Changes to an antibody Fv against PatD

The target is the heterocyst frequency control protein PatD from Oscillatoriales, possibly a single domain of it: MLTSMLPPEPHQQKYQEFHQALLRLQGAARETAPNRAALLKEASALQQFFQEQILSLSVEELPPELMPWLQSYHTETHKQLRLLAADLSFWQAARQPGTIEQRSAQVRTRLETLISYSETVLG

The starting Fv, with VH and VL each numbered sequentially: VH: EVQLVESGAEVKKPGSSVKVSCMASGGSFRKYAFSWVRQAPGQGLEWMGGILPKSGLTNYAQKFQGRVTITADASTSTVYMELSSLRSEDTAVYYCARGGASRYSGPFGINMGVWGQGTTVTVSS VL: QSALTQPASLSGSPGQSITISCSGSSSNIGRYNFVSWYQQHPGKAPKLIIYDVSKRPSGVSDRLSGSKSGTTASLTISGLQAEDEADYYCSSLADFLTVVFGGGTKLTVL

Folding the sequences together gives this model.
Amino acid sequence: MLTSMLPPEPHQQKYQEFHQALLRLQGAARETAPNRAALLKEASALQQFFQEQILSLSVEELPPELMPWLQSYHTETHKQLRLLAADLSFWQAARQPGTIEQRSAQVRTRLETLISYSETVLG
Amino acid sequence: EVQLVESGAEVKKPGSSVKVSCMASGGSFRKYAFSWVRQAPGQGLEWMGGILPKSGLTNYAQKFQGRVTITADASTSTVYMELSSLRSEDTAVYYCARGGASRYSGPFGINMGVWGQGTTVTVSS
Amino acid sequence: QSALTQPASLSGSPGQSITISCSGSSSNIGRYNFVSWYQQHPGKAPKLIIYDVSKRPSGVSDRLSGSKSGTTASLTISGLQAEDEADYYCSSLADFLTVVFGGGTKLTVL
Repeated sequence: MLTSMLPPEPHQQKYQEFHQALLRLQGAARETAPNRAALLKEASALQQFFQEQILSLSVEELPPELMPWLQSYHTETHKQLRLLAADLSFWQAARQPGTIEQRSAQVRTRLETLISYSETVLG
Repeated sequence: EVQLVESGAEVKKPGSSVKVSCMASGGSFRKYAFSWVRQAPGQGLEWMGGILPKSGLTNYAQKFQGRVTITADASTSTVYMELSSLRSEDTAVYYCARGGASRYSGPFGINMGVWGQGTTVTVSS
Repeated sequence: QSALTQPASLSGSPGQSITISCSGSSSNIGRYNFVSWYQQHPGKAPKLIIYDVSKRPSGVSDRLSGSKSGTTASLTISGLQAEDEADYYCSSLADFLTVVFGGGTKLTVL
């Protein structure tokens, strides 16, 4: 149990902000008659936040004992954010009721995955 | 000093459910990830799933998805595993295990440093 | 569920060194640096002996060491002793939220 006695990283607030933004996006996606264009804009802003505030952190800014874990989180979450953008685009483009429901379910599952990942790094 | 104490042995009929408890002592319960791992007679270890009690986040191995439910009660420092639709091949020893602090140790007890004594569940027809 | 493949059994003589392999893939051992090893004596719960590929918990002998290369992790026990006779399991992430175990290796000390 190497790192349980170290103080929190100075960038922990950025992970908290990302987590809270994911929860807000999930809530919006679950509304009756959600605004799909607005969701896509929010997802793009969230993707930009992740890239600019989290992925931009250098190796020297992260605690060495946490580096492999946080880098794995960064890589996996960056992948999921790209997939979320695709899911939202397919949902926005869908015209048939069955396809609309299928795409909305995929967006909800993607958001659940992103939120689950973020919870592992909050402490 | 942390200990995990599991509930007693169970004998069950096929089609029923079992719920095993795992009480953690001696520490901040919410800081840690917990897993359930089973071992059938003469067989290896099999990860069933895990939980982060702080958030309630769970994940399950695909084999058990739909049949297993893992929960936590922070007020009693207890983790539970419920397995439904039991079959004879579910006969095994069921271990709870605790990983390091969830913030620093990776998910769901990959570094399972503390183990319960194991609970024998026998499913007989 | 042998996403991680271990030899079923190995044997060695007292004083020898032995190495137990754990072969995975680019999706588990090759992707993550989270490999653990467990020792299990008959009738007992598993004991964590190596974590994060190569680190030893407090109280674990320095005769035990871990490493990985590519998609294969290894546990080496030097100066083999009778009490090393046990079952050994490797474990890794199968994905970010999923854990898998190897099939186990029964080590016999002759």

All structures and shifts in binding described here are computed, and none is measured.

Trial 1. The variant with VH L57P and VL R31G should bind far less tightly than the starting design. VH L57 lies against target S116, and VL R31 forms a salt bridge with target E76, though near the like-charged K79. The variant cannot be placed reliably. Glycine gives up the charge pair and proline may distort CDR-H2, so either could be responsible.

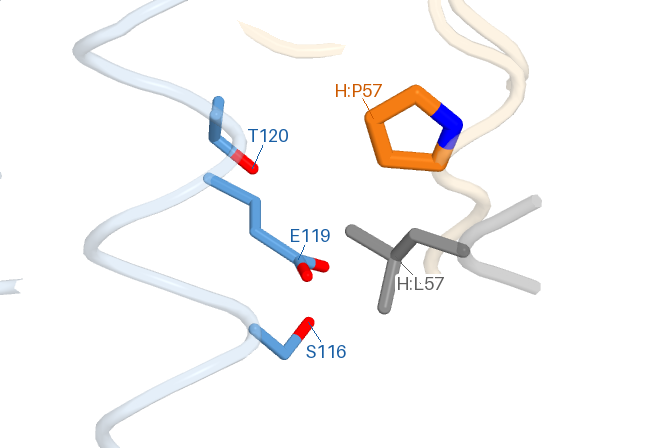
VH L57P beside target S116, E119 and T120, with the old side chain gray, the new one orange and target residues blue. The close-ups each come from a single predicted structure, whose polar contacts are dashed; the text follows the consensus of the predictions, so the two can differ.

Trial 2. Once VL F96R is made, the binder is expected to grip far more loosely than the starting design. This CDR-L3 phenylalanine nestles among target W69, S72, Y73, E76 and Y117. Arginine yields no dependable pose, probably because a charge suits this largely aromatic pocket poorly, even with E76 nearby.

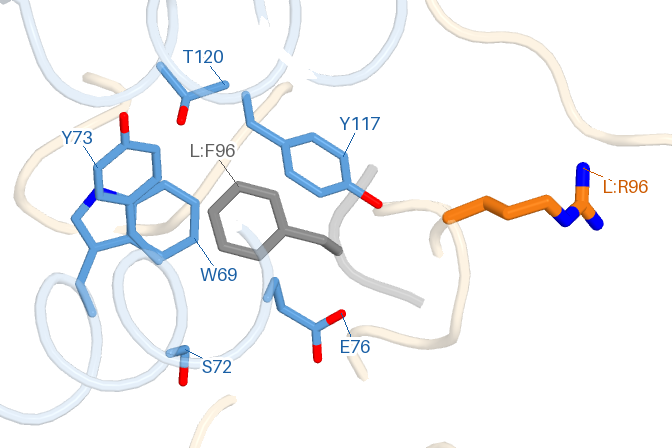
VL F96R laid onto the earlier design's pose, with target W69, S72, Y73, E76, Y117 and T120.

Trial 3. Computationally, VH P107L with VL L97Y compares very unfavorably with the starting design. VH P107 rests on target W69 and VL L97 on target Y117, while the variant's placement is uncertain. Losing proline may loosen CDR-H3, or tyrosine may be too bulky.

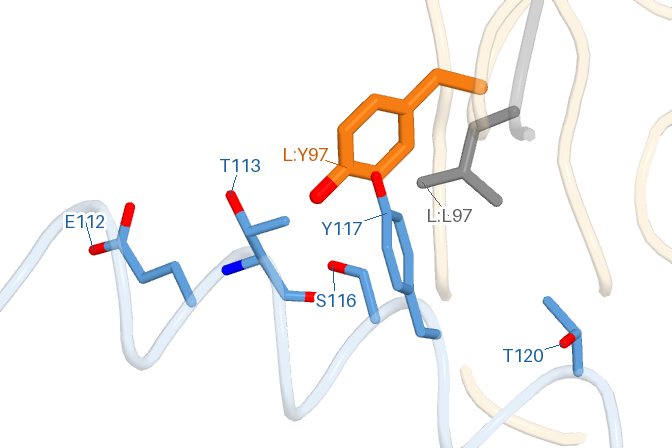
VL L97Y laid onto the earlier design's pose, near target T113, S116, Y117 and T120.

Trial 4. With VH G106W, predicted binding is much weaker than in the starting design. The CDR-H3 glycine only grazes target W69, and tryptophan leaves no trustworthy pose. There may be no room for a side chain, or the loop may need glycine's backbone freedom.

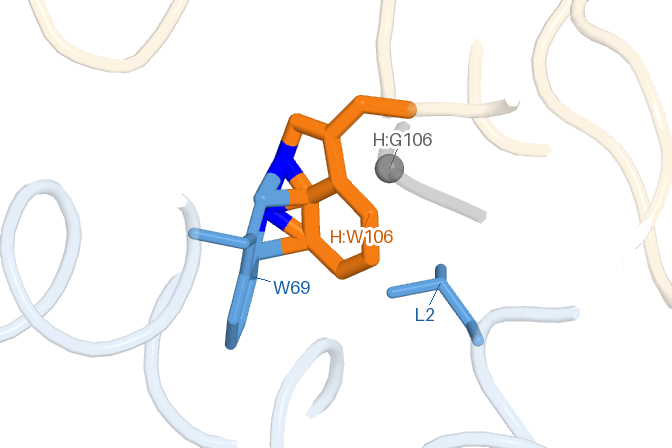
VH G106W with target L2 and W69.

Trial 5. For VH K31G with VH S55R, the prediction is improved binding over the starting design, and both changes are kept. VH 31 has no lasting contact as either residue. In CDR-H2, S55 only brushes target E119, whereas R55 lies along target L122 and hydrogen-bonds to the backbone of the terminal G123. This points to arginine's reach, although the pair does not isolate it.

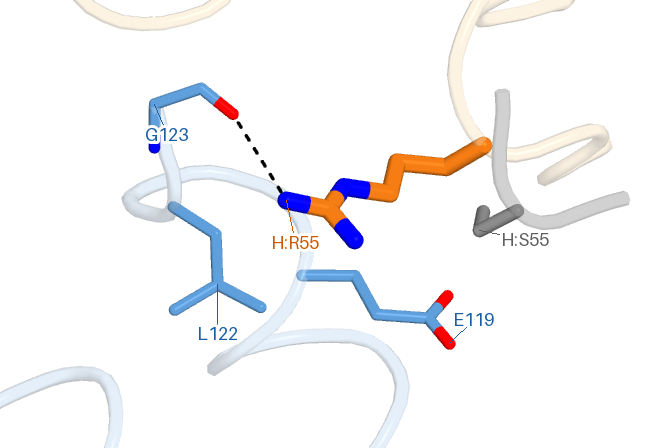
VH S55R with target E119, L122 and G123.

Trial 6. The VH R55N variant should bind less tightly than the best design so far. Asparagine loses the contacts with target L122 and G123 and just skims E119, much as serine does. It appears too short for the job.

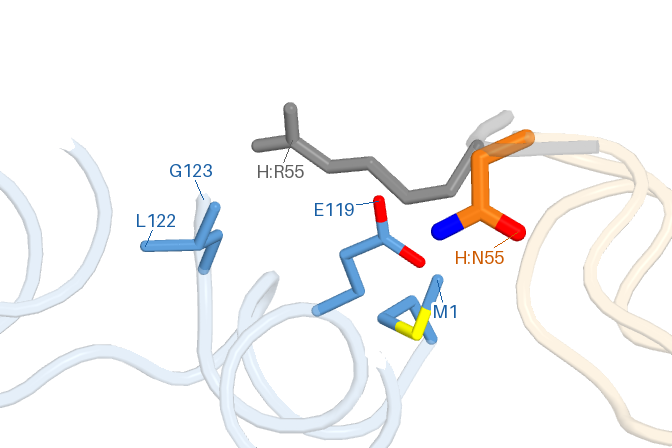
VH R55N near target E119, L122 and G123.

Trial 7. Once VH R55K is made, the modelled grip is far looser than in the best design so far. Lysine keeps the charge and the hydrogen bond to the target G123 backbone, but loses the contact with L122. Charge and length alone seem insufficient, which suggests that arginine's flat guanidinium group matters. The contacts do not explain why lysine fares worse than asparagine.

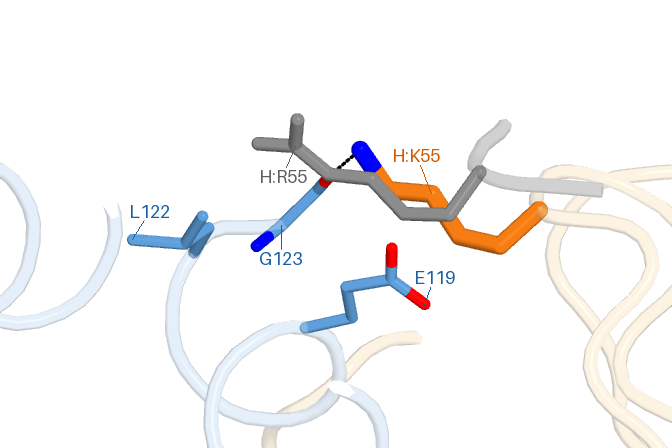
VH R55K with target E119, L122 and G123.

Trial 8. Computationally, VH G100Y compares favorably with the best design so far and is carried forward. Glycine makes marginal contact with target L2, and tyrosine has no consistent target contact, so the contacts leave the gain unexplained. The larger residue might steady CDR-H3.

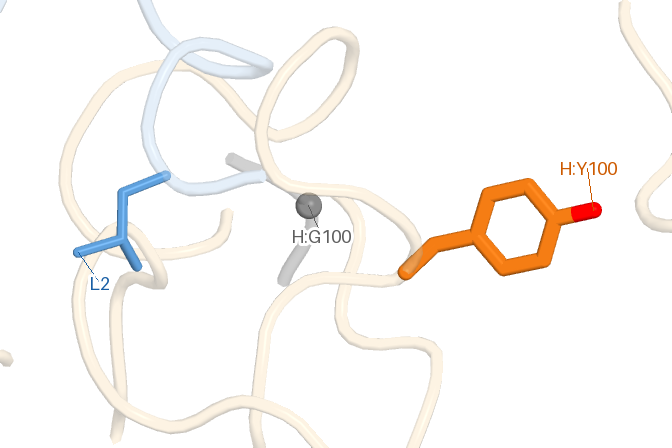
VH G100Y with target L2.

Trial 9. With VH R30S and VL F96M, predicted binding is stronger than in the best design so far, and both stay. VH 30 has no stable contact before or after. VL F96 at this stage touches target S72, Y73, E76 and Y117; methionine keeps these and also reaches W69, although VL Y32 loses its hydrogen bond to target E76. A flexible nonpolar chain may fit the pocket better, but neither change is tested alone.

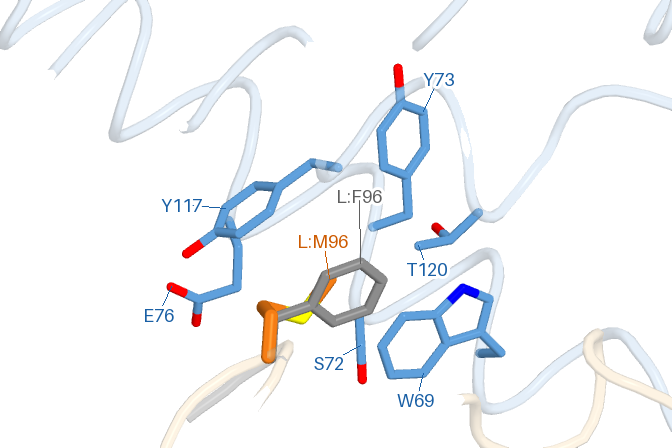
VL F96M among target W69, S72, Y73, E76, Y117 and T120.

Trial 10. For VH G106D, the prediction is binding greatly weakened relative to the best design so far. Glycine's light contact with target W69 gives way to a complex that cannot be modelled reliably. Since a small acid and a large aromatic have the same effect, the position probably needs glycine's size or flexibility.

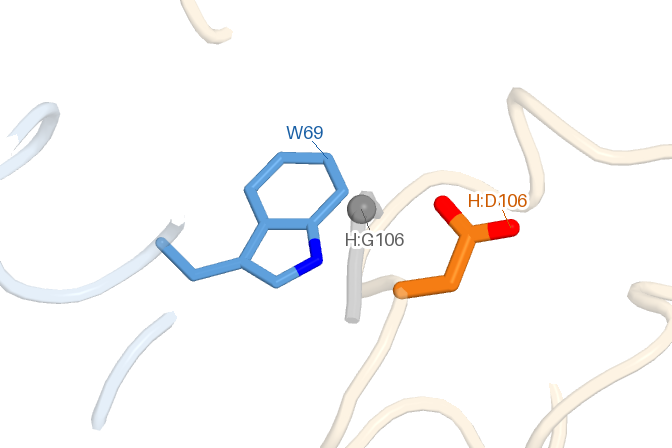
VH G106D beside target W69.

Trial 11. The variant with VH G31Q and VL D52Q should bind more tightly than the best design so far, and it takes over. VH Q31 gains only a faint touch on target L2. In CDR-L2, D52 grazes target P68, while Q52 hydrogen-bonds to the backbone of target E65. VL Y51 also gains a hydrogen bond to E65, VH S105 settles against that residue, and VH R103 bonds to the target G123 backbone. Replacing an acid with a neutral donor near a glutamate plausibly helps, though the credit belongs to the pair.

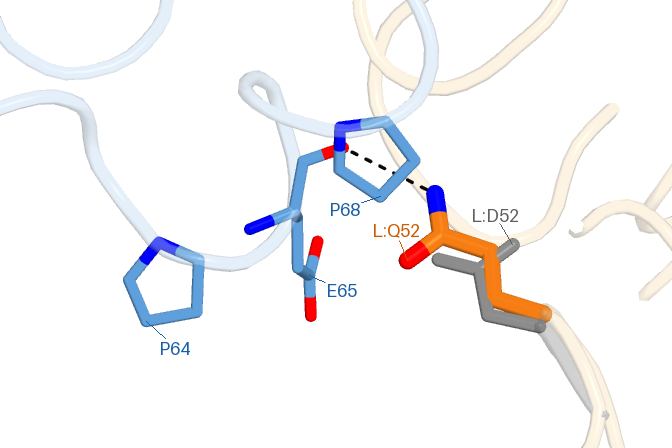
VL D52Q with target P64, E65 and P68.

Trial 12. Once VH K54N and VL M96W are made, the binder is expected to grip far more loosely than the best design so far. VH K54 rests against target G123, which asparagine hardly reaches. VL W96 keeps methionine's contacts and adds a hydrogen bond to target T120. Elsewhere, VH S105 leaves target E65, while VH Y104 meets target W69, VL K55 meets E65, and VL Y32 regains its bond to target E76. These gains make the result hard to explain; a crowded pocket or the missing lysine may outweigh them.

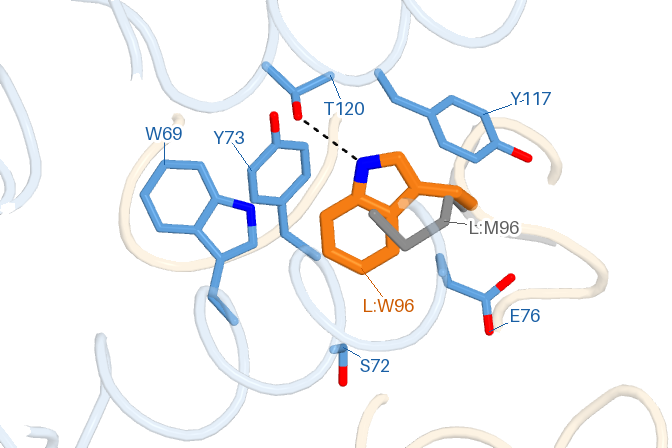
VL M96W among target W69, S72, Y73, E76, Y117 and T120.

Trial 13. Computationally, VH S102R with VL F34W compares unfavorably with the best design so far. VH 102 still touches target M5, and VL 34 still covers target P68 and W69, now with a hydrogen bond to S72. However, VL Y51 and Q52 lose their bonds to target E65, and VH R103 loses its bond to the target E119 backbone. Either larger side chain may nudge the binder out of position.

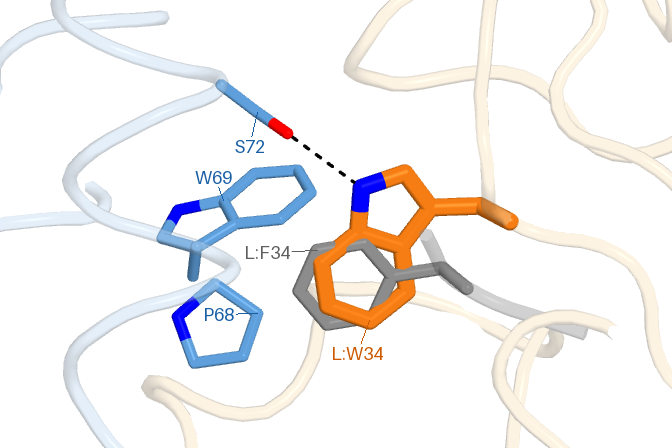
VL F34W with target P68, W69 and S72.

Trial 14. With VH Y104K, predicted binding is weaker than in the best design so far. This CDR-H3 tyrosine sits among target L6, P7, L66, V121 and L122 and hydrogen-bonds to the L122 backbone. Lysine retains only L66. The VH R103 bond to target E119 also goes, as do the links from VH S105 and VL Y51 to target E65. A broad ring evidently suits this nonpolar hollow better than a slender charged chain.

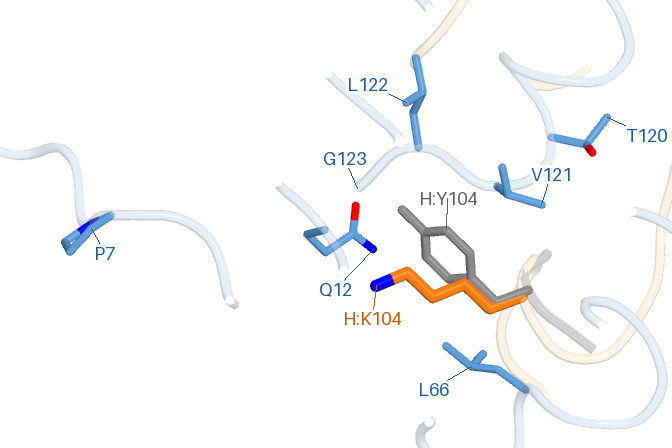
VH Y104K near target P7, L66, V121 and L122.

Trial 15. For VL N28D with VL Q52D, the prediction is binding much weakened relative to the best design so far. VL 28 has no persistent contact either way. VL D52 loses the bond to the target E65 backbone, and the bonds from VL Y51 to target E65, VL K55 to target P64 and VH R103 to target G123 disappear too. VL Y32 gains contacts with target S72 and E76, apparently without compensating. Repulsion between D52 and E65 is a plausible cause, though N28D may contribute.

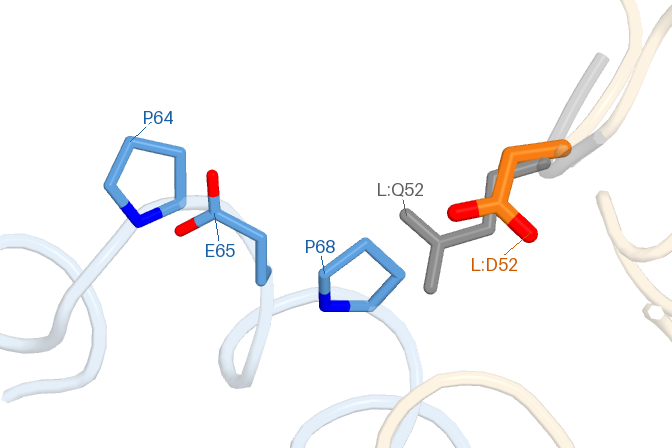
VL Q52D with target P64, E65 and P68.

Trial 16. The variant with VH R55S and VL Q52D should bind far less tightly than the best design so far. Both changes restore starting residues. VH S55 trades the contact with target L122 for a glancing one with E119, and VL D52 again loses target E65. VH R103 also loses its bonds to the target backbone at E119 and G123, and VH Y104 its bond at L122. The hold on two separate regions seems to loosen at once.

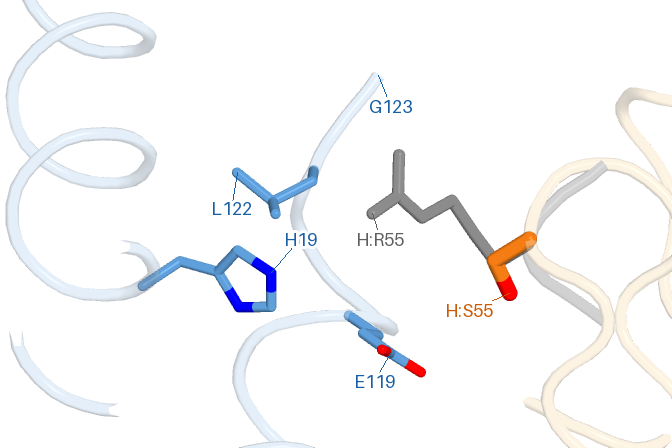
VH R55S near target E119, L122 and G123.

Trial 17. Once VH L57M and VH S102D are made, the modelled grip is looser than in the best design so far. VH M57 extends leucine's contact with target S116 to E119 and T120. However, VH D102 leaves target M5, and VH R103 loses its bond to the target G123 backbone. Aspartate may be unwelcome beside the nonpolar M5, but the two effects cannot be separated.

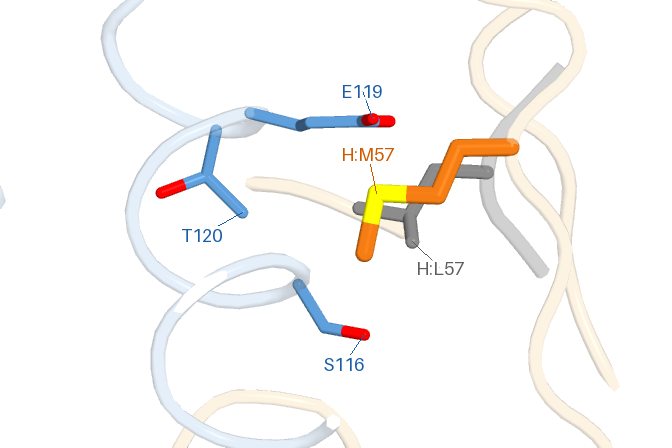
VH L57M with target S116, E119 and T120.

The best design overall comes from trial 11 and is predicted to bind far better than the start. It carries VH R30S, K31Q, S55R and G100Y with VL D52Q and F96M, and its interface is modelled with confidence.

Its sequence is: VH: EVQLVESGAEVKKPGSSVKVSCMASGGSFSQYAFSWVRQAPGQGLEWMGGILPKRGLTNYAQKFQGRVTITADASTSTVYMELSSLRSEDTAVYYCARGYASRYSGPFGINMGVWGQGTTVTVSS VL: QSALTQPASLSGSPGQSITISCSGSSSNIGRYNFVSWYQQHPGKAPKLIIYQVSKRPSGVSDRLSGSKSGTTASLTISGLQAEDEADYYCSSLADMLTVVFGGGTKLTVL

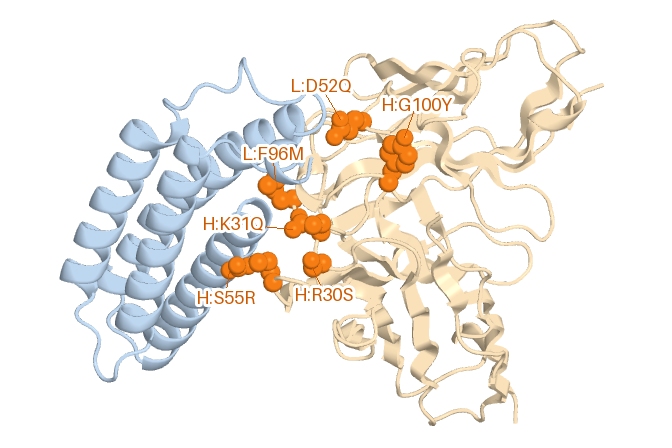
The whole final complex, with the target pale blue, the binder pale orange and side chains that differ from the start as orange spheres.

The predictions favor a binder that holds three regions of PatD. At the target's C-terminus, they favor arginine at VH 55 against L122 and a ring at VH 104 in the hollow between L6, P7, L66, V121 and L122. VH R103 supplies backbone hydrogen bonds there, with VH L52, K54 and L57 alongside. On the target's aromatic face around W69, Y73 and Y117, they favor moderately sized nonpolar side chains: VL M96, F34 and L97, and VH P107. VL R31 pairs with target E76 at the edge. Around target P64 and E65, they favor hydrogen-bond donors, namely VL Y51, Q52 and K55. VH Y100 is also favored, for reasons the contacts do not reveal.

The predictions argue against replacing VH G106, putting a positive charge at VL 96 or VH 104, and exchanging VH R55 even for lysine. Paired changes suggest, less firmly, avoiding an acid at VL 52, tryptophan at VL 34 or 96, and charges at VH 102. Extra local contacts do not guarantee better predicted binding, particularly when hydrogen bonds to target E65 or the C-terminal backbone are lost along the way.